# Designing a minibinder against ATP synthase subunit delta

The target, ATP synthase subunit delta from *Chlorobium chlorochromatii*: MSVVIASRRYANALLSVVEESNTIDKTLDEMNAISEVLHHSRDLVHALKSPLISYDKKIHIVEEVFKGRVSETVMFFLKLVGKKNRLGHLPHIVDEFKNLLDEDRGIINVDITSAVELSDEQANELVATIANMSGKQVRATLTVNEELIAGAAVKIADTIIDGTVRHQLSKLRSSLVAA

The starting 69-residue minibinder: SRELRMKREELYHMKFEIAEAEGPLTRDEKSTLVSVQRFLENNPNASLAELERMRRRLAKVEAARAARQ

In silico complex, binder last:
């Protein structure tokens, strides 16, 4: 079973348990906190992935790192993942939980890369166009990459967008290049 | 205390095993998982008798799923 498929199953299990509870936003905050710890600690990620460390020891590590930082629900979720010897997949599991929650809430995540910084008006217009075409709420992350000038003023990374959206983006790109 | 914590751990383990298993949950089964979760969240000092009632609810879900396989 692939890392993605297994990670999605664990993320679905957590979401199913916390869905419709007053704690779903708290659980999301805890997932974000776990993600931040993992991104800033190579030693932790290495330990969780190591075939030389037993699953019991990996569970103990997770308990020590996250004790007092996550709810009982999330702590026992991590312990289940540990008992399945899947703690090496924890970064993917956290990412899949966030993706699943966004899907349930009708949110698509859109990465917009432009050659020059977009004005607030340009950014809002682009986001509104994508929202109208997708029928979803858009969470946009804007970045500037000056090396993007070779034929594209704006790059949008999202696998849901079809040719109709591409046409609208072509019109927006023409506007951005003229500035 | 330690016995209570071990019982709470058992309930979380049962819930997550049910939720992670292959095959769809019925609406009633999902509702049971959510109900037990809310109970655990709202009752950190639940008695062993109350926790055993939650375990029996989860055991019914396990039995219903086993009967369908």
């Amino acid at each position: 079973m692939s890392v993605v498929i297994a990670s999605r199953r664990y993320a679905n299990a957590l979401l199913s348990v916390v869905e419709e509870s007053n704690t779903i936003d708290k659980t999301l905050d805890e997932m974000n906190a776990i993600s931040e710890v993992l991104h800033h600690s190579r030693d932790l990620v290495h330990a969780l992935k190591s075939p030389l460390i037993s699953y019991d020891k990996k569970i103990h590590i997770v308990e020590e790192v996250f004790k007092g930082r996550v709810s009982e629900t999330v702590m026992f979720f991590l312990k289940l993942v540990g008992k399945k010897n899947r703690l090496g997949h924890l970064p993917h599991i956290v990412d899949e939980f966030k993706n699943l929650l966004d899907e349930d809430r009708g949110i698509i995540n859109v990465d917009i890369t432009s050659a020059v910084e977009l004005s607030d008006e340009q950014a809002n217009e682009l986001v509104a166009t994508i929202a109208n075409m997708s029928g979803k709420q858009v969470r946009a992350t804007l970045t500037v990459n000056e090396e993007l000038i070779a034929g594209a003023a704006v790059k949008i990374a999202d696998t849901i967008i079809d040719g109709t959206v591409r046409h609208q983006l072509s019109k927006l790109r023409s506007s951005l290049v003229a500035a | 205390s330690r016995e209570l914590r071990m019982k709470r751990e058992e309930l979380y383990h049962m819930k997550f095993e049910i939720a992670e298993a292959e095959g769809p949950l019925t609406r009633d089964e999902k509702s049971t998982l959510v109900s037990v979760q809310r109970f655990l969240e709202n009752n950190p000092n639940a008695s062993l008798a109350e926790l055993e009632r939650m375990r029996r609810r989860l055991a019914k879900v396990e039995a219903a799923r086993a009967a369908r396989q």

The site is a helical surface of the target. Its hydrophobic residues include Tyr10, Ala13, Leu14, Val17, Phe76, Phe77 and Leu80, and its charged ones include Arg9, Glu20, Glu72, Lys79, Lys83 and Lys84. The binder faces it with two helices.

All structures and outcomes here are computed predictions, not laboratory measurements. Each round mutates the best binder so far, called the reference.

## Round 1

Phe16Arg replaces a helix 1 ring that lies against the target's Leu14, Val17, Phe76, Phe77 and Leu80. The variant ranks far lower, and its placement on the target is uncertain. Burying a charge in this hydrophobic patch is probably too costly.

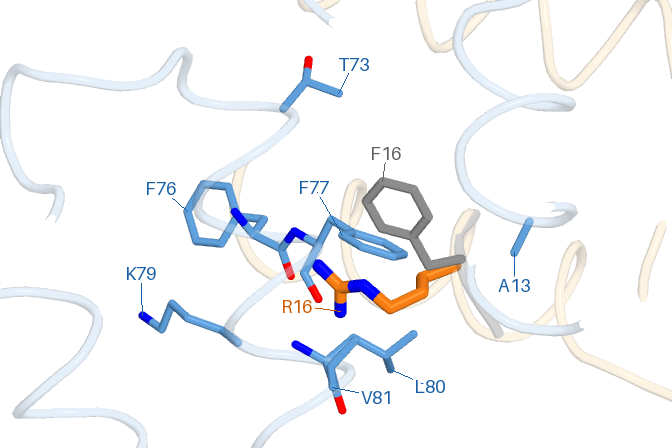
Phe16Arg overlaid on the reference pose near target Phe76, Phe77 and Leu80, with the old side chain gray, the new one orange and target residues blue. The close-ups each come from a single predicted structure, whose polar contacts are dashed; the text counts only contacts that most of the models share.

## Round 2

Gln37Arg alters a helix 2 residue that touches the target's Val17 and hydrogen-bonds to its Thr73. This is expected to reduce affinity sharply, and no reliable complex emerges. A longer, charged side chain may not fit where the neutral amide sits.

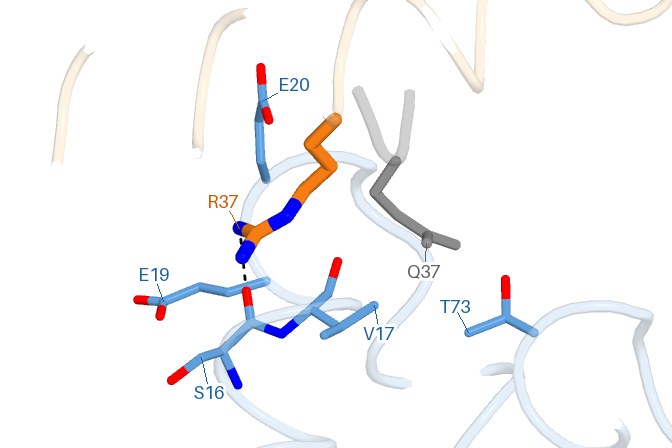
Gln37Arg near target Val17, Glu20 and Thr73.

## Round 3

Glu20Ser shortens a helix 1 residue that touches the target's Tyr10 and holds its Arg9 through a salt bridge and a backbone hydrogen bond. The variant ranks higher and becomes the reference.

Serine keeps only the Tyr10 contact, while binder Arg5 no longer sits close to the like-charged target Lys79. Stripping water from the glutamate may have cost more than its salt bridge repaid.

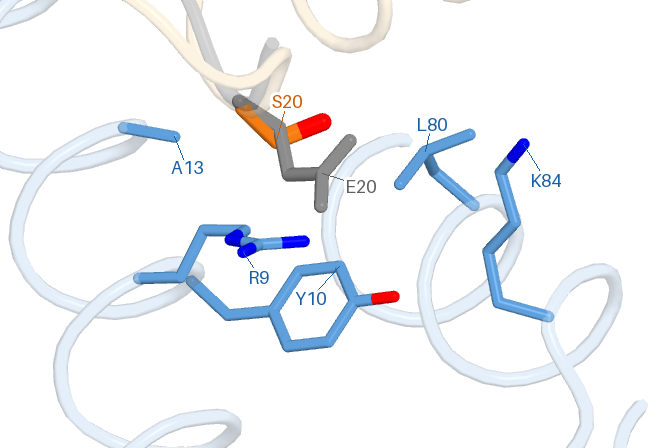
Glu20Ser beside target Arg9, Tyr10 and Ala13.

## Round 4

Ser20Glu restores the glutamate beside target Tyr10, while Arg27Glu and Ser31Ala change helix 2 residues with no lasting target contact. The combination ranks lower and is dropped.

The bonds to target Arg9 return, and binder Lys15 loses contact with target Val17. The result agrees with round 3, though the other mutations may contribute.

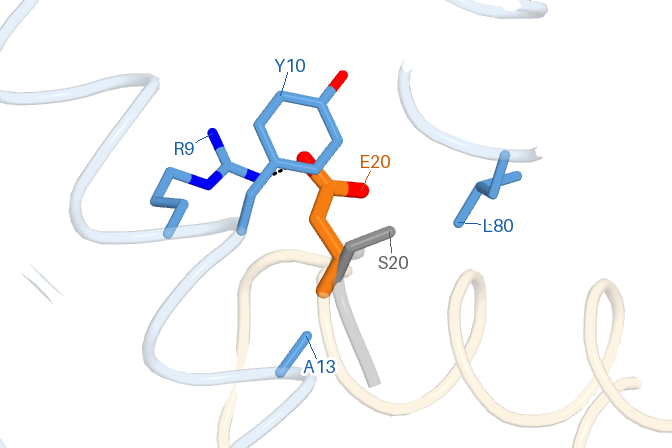
Ser20Glu beside target Arg9 and Tyr10.

## Round 5

Phe16Tyr adds a hydroxyl to the ring in the target's hydrophobic patch. The ranking is essentially unchanged, so the reference keeps phenylalanine.

Tyrosine retains the target's Leu14, Val17, Phe77 and Leu80, gives up Phe76, and hydrogen-bonds to the Thr73 backbone. That bond may just offset the cost of burying a polar group.

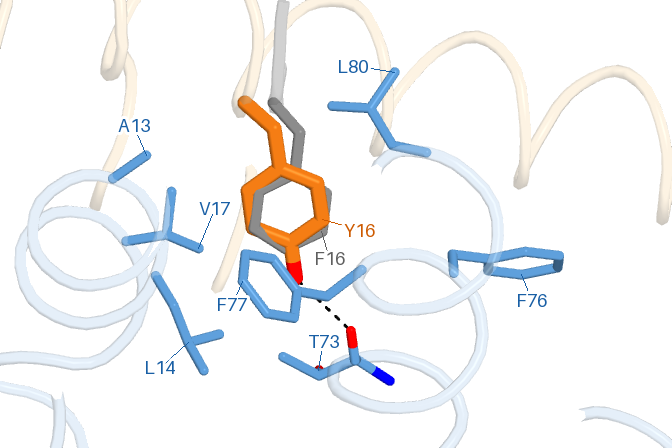
Phe16Tyr among target Leu14, Val17, Thr73 and Phe77.

## Round 6

Arg5Tyr, Ser20Leu and Glu29Asp come together. Of the old residues, only Ser20 has a steady target contact, with Tyr10. The set is expected to enhance affinity and becomes the reference.

Tyr5 rests on the target's Phe76 and hydrogen-bonds to its Lys79. Leu20 covers the target's Arg9, Tyr10 and Ala13 and makes a backbone hydrogen bond to Arg9, while Asp29 stays clear of the interface. Added nonpolar burial plausibly helps, but no single mutation can take the credit.

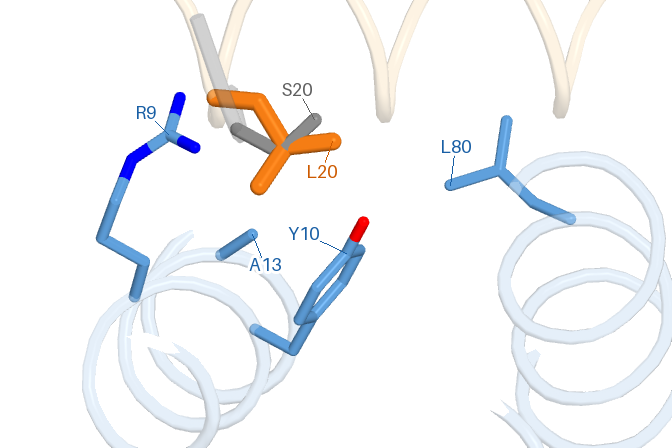
Ser20Leu against target Arg9, Tyr10 and Ala13.

## Round 7

Tyr12Thr removes a ring that touches the target's Glu72, Thr73 and Phe76 and hydrogen-bonds to the first two. Glu17Trp removes a salt bridge to target Lys84, and Arg38Tyr replaces a residue touching target Ser21 and hydrogen-bonded to the target's Glu20 backbone.

The variant ranks much lower, with no dependable binding geometry. Threonine probably cannot span the surface that tyrosine covers, although any of the mutations could be responsible.

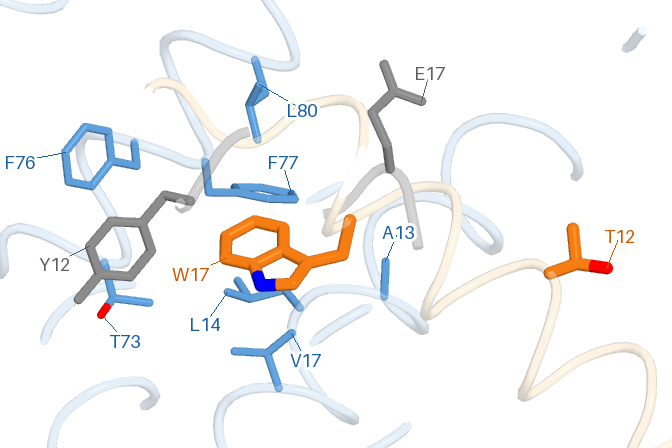
Glu17Trp and Tyr12Thr, with target Thr73, Phe76 and Leu80.

## Round 8

Glu9Pro, Lys15Glu and Glu17Arg all change helix 1. Glu9 touches the target's Phe76 and pairs with its Lys79 and Lys83, Lys15 pairs with target Glu20, and Glu17 with target Lys84.

Predicted affinity falls steeply, and the binder's position is unresolved. Proline may disrupt the helix, and both charge reversals would turn attraction into repulsion.

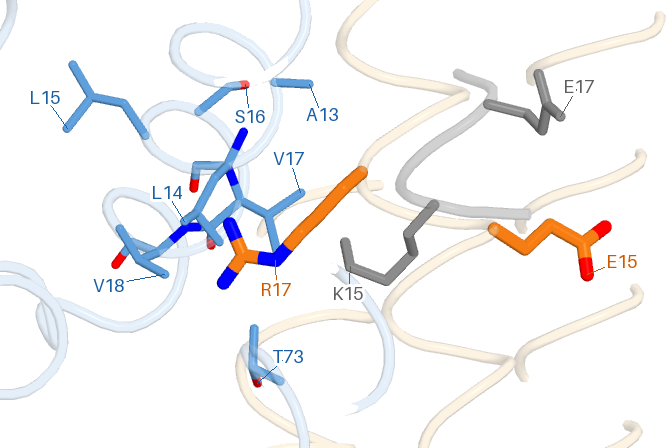
Glu17Arg and Lys15Glu overlaid on the reference pose, with target Ala13, Ser16 and Val17.

## Round 9

Glu9Ile, Phe16Ile and Gln37Leu put aliphatic side chains in place of the acid pairing with target Lys79 and Lys83, the ring in the hydrophobic patch, and the amide bonded to target Thr73.

This design ranks far below the reference and cannot be placed reliably. Hydrophobicity alone seems a poor substitute for matching shape and polarity.

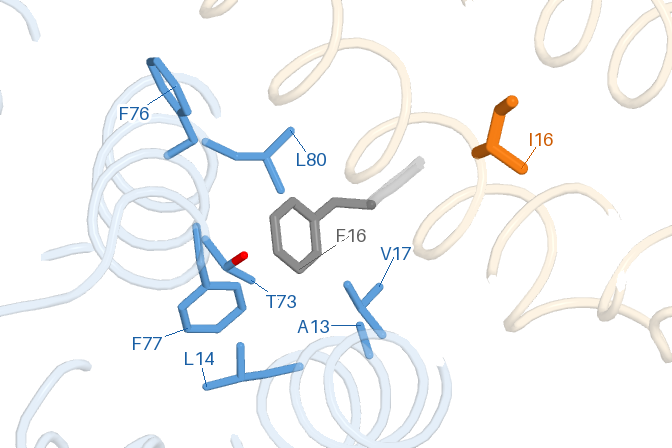
Phe16Ile overlaid on the reference pose among target Leu14, Val17, Phe77 and Leu80.

## Round 10

Tyr5Leu replaces the ring that meets the target's Phe76 and Lys79. The variant ranks about level with the reference, which stays.

Leucine only grazes Phe76 and makes no hydrogen bond. Tyrosine's contacts therefore seem dispensable, which hints that Leu20 mattered more in round 6.

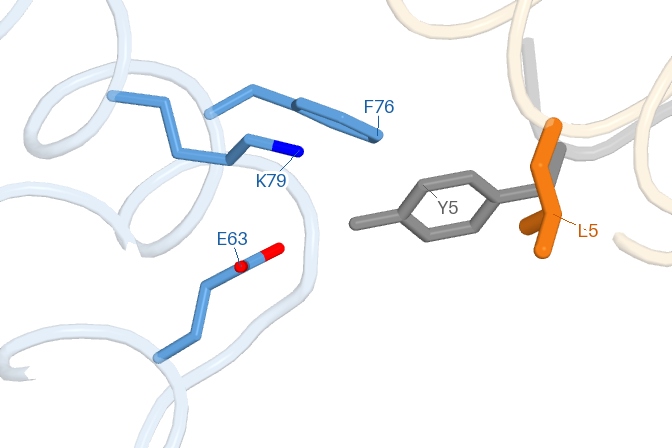
Tyr5Leu near target Phe76 and Lys79.

## Round 11

Arg8Met neutralizes a helix 1 residue that lies along the target's Glu72 and forms a salt bridge with it. This single mutation is expected to reduce affinity greatly.

Methionine merely brushes the target's Glu72 and Phe76. Binder Tyr12 also loses its hold on Glu72, and Leu20 no longer rests against target Arg9. The salt bridge appears to position the helix for these other contacts.

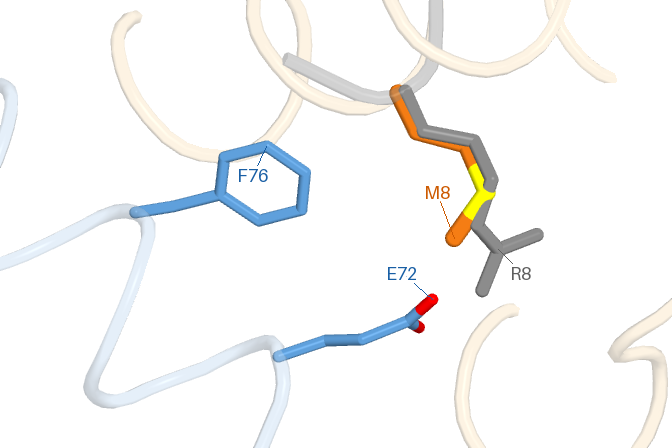
Arg8Met beside target Glu72 and Phe76.

## Round 12

Glu9Asp and Glu17Asp shorten the acids facing the target's Lys79, Lys83 and Lys84, while Leu20Ala trims the side chain covering its Arg9, Tyr10 and Ala13. A much lower ranking follows.

Asp17 still pairs with Lys84 and Asp9 with Lys83, but the Lys79 bridge is gone. Ala20 touches only Arg9. Reach seems to matter even when charge and character are conserved.

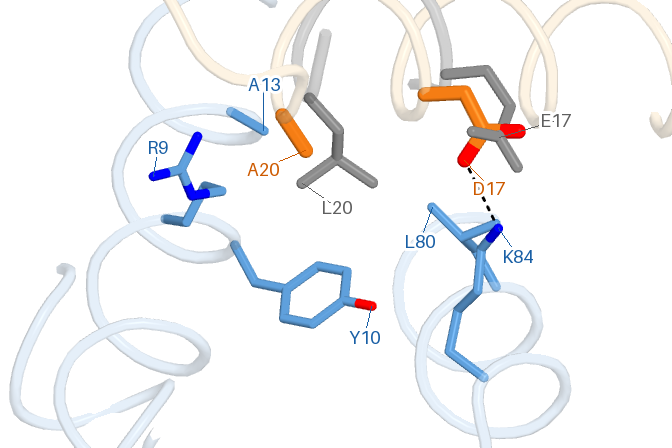
Leu20Ala and Glu17Asp near target Arg9, Tyr10 and Lys84.

## Round 13

Tyr5Phe deletes the hydroxyl bonded to target Lys79. Gln37Tyr replaces the amide contacting the target's Val17, Glu20 and Thr73, and Glu41Pro removes hydrogen bonds to its Ser21 and Thr73. The variant ranks far lower.

Phe5 keeps target Phe76, but Tyr37 touches only target Glu20, and Pro41 only target Ser21. Since position 5 tolerates leucine, the likelier causes are the lost Thr73 bonds and a proline in helix 2.

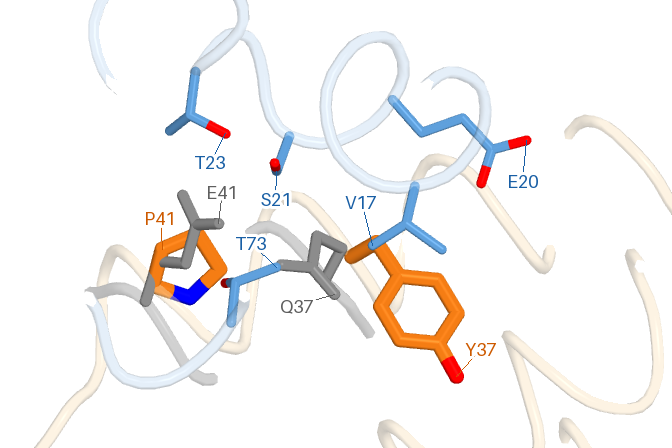
Gln37Tyr and Glu41Pro near target Val17, Glu20, Ser21 and Thr73.

## Round 14

Phe16Trp enlarges the ring in the hydrophobic patch, Leu20Val shortens the residue over target Tyr10 and Ala13, and Glu41Pro again removes the bonds to target Ser21 and Thr73.

The set is expected to reduce affinity severely, and it yields no trustworthy complex. Tryptophan may crowd the patch, but valine and proline are also poor helix formers, so the cause remains open.

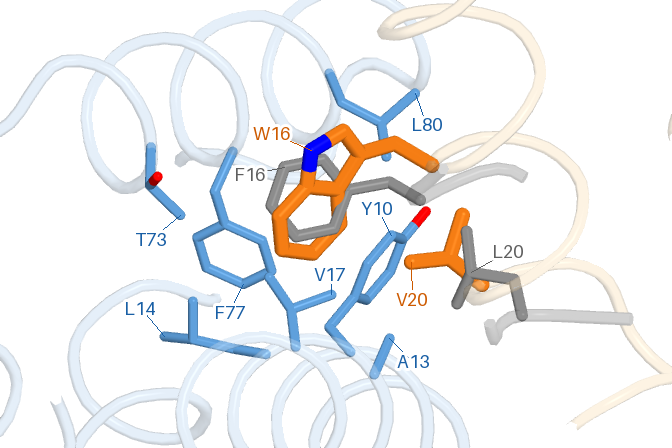
Phe16Trp and Leu20Val among target Tyr10, Leu14, Phe77 and Leu80.

## Round 15

Tyr5His and Glu9Met change residues that both touch the target's Phe76 and Lys79, with Glu9 also reaching its Lys83. Arg38His alters the residue beside target Glu20 and Ser21. The design ranks lower.

His5 makes no steady contact, Met9 lies against the target's Glu72 and Phe76, and His38 keeps Ser21 but loses the backbone hydrogen bond. The new nonpolar contacts apparently fail to repay the lost polar ones.

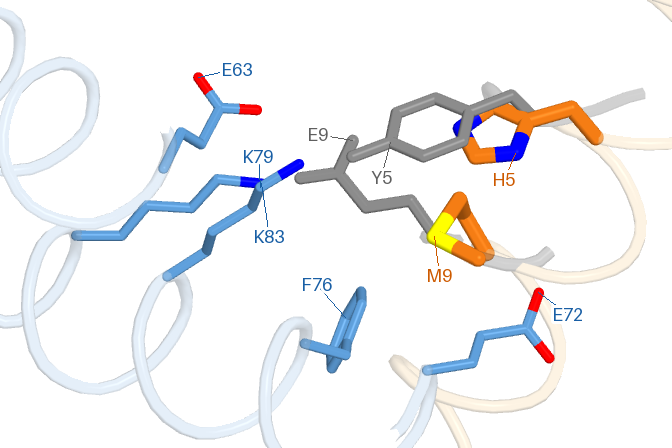
Glu9Met and Tyr5His near target Glu72, Phe76, Lys79 and Lys83.

## Round 16

Tyr5Phe and Glu9Ile remove polar links to the target's Lys79 and Lys83, and Leu20Ala cuts back the residue over its Arg9, Tyr10 and Ala13.

The variant ranks far lower, and its binding mode is uncertain. Losing salt bridges and nonpolar contact together probably loosens both ends of helix 1.

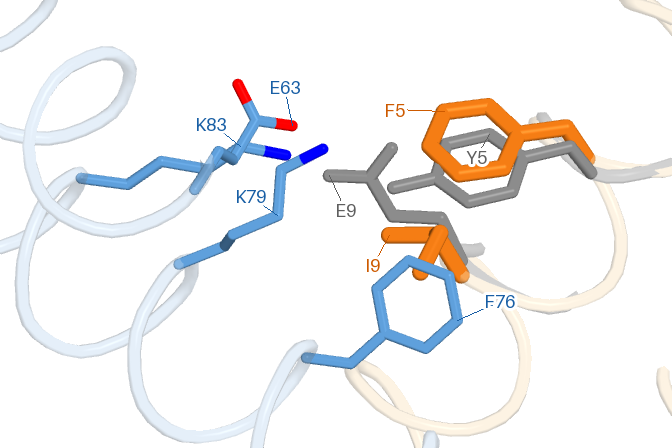
Tyr5Phe and Glu9Ile overlaid on the reference pose near target Phe76, Lys79 and Lys83.

## The final design

The best design is the reference from round 6: SRELYMKREELYHMKFEIALAEGPLTRDDKSTLVSVQRFLENNPNASLAELERMRRRLAKVEAARAARQ

It differs from the start by Arg5Tyr, Glu20Leu and Glu29Asp. It ranks far higher than the starting binder, and its interface is predicted with confidence.

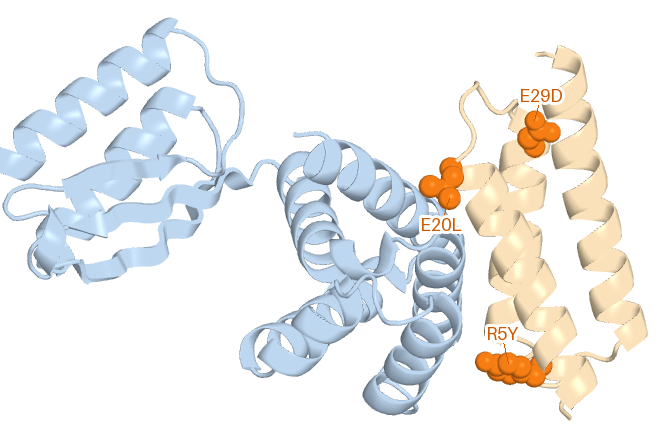
The final complex, with the target pale blue, the binder pale orange and the side chains changed from the start as orange spheres.

## What the target wants

The predictions favor a hydrophobic center with well-matched polar edges. Binder position 16 suits phenylalanine or tyrosine against the target's Leu14, Val17, Phe77 and Leu80. Position 20 does better uncharged, and the best design uses leucine to cover target Tyr10 and Ala13. Position 5 accepts tyrosine or leucine.

At the edges, single mutations support keeping Arg8 opposite target Glu72, and Gln37 beside target Val17 and Thr73. Evidence for the rest comes only from combined mutations. It favors Tyr12 against the target's Glu72, Thr73 and Phe76, glutamates at 9 and 17 facing its lysines, Lys15 and Arg38 near its Glu20, and Glu41 bonded to its Ser21 and Thr73.

The predictions argue against arginine at 16 or 37 and against giving up the Arg8 salt bridge. More tentatively, they disfavor prolines in the interface helices, reversed charges, and side chains too short to reach their partners.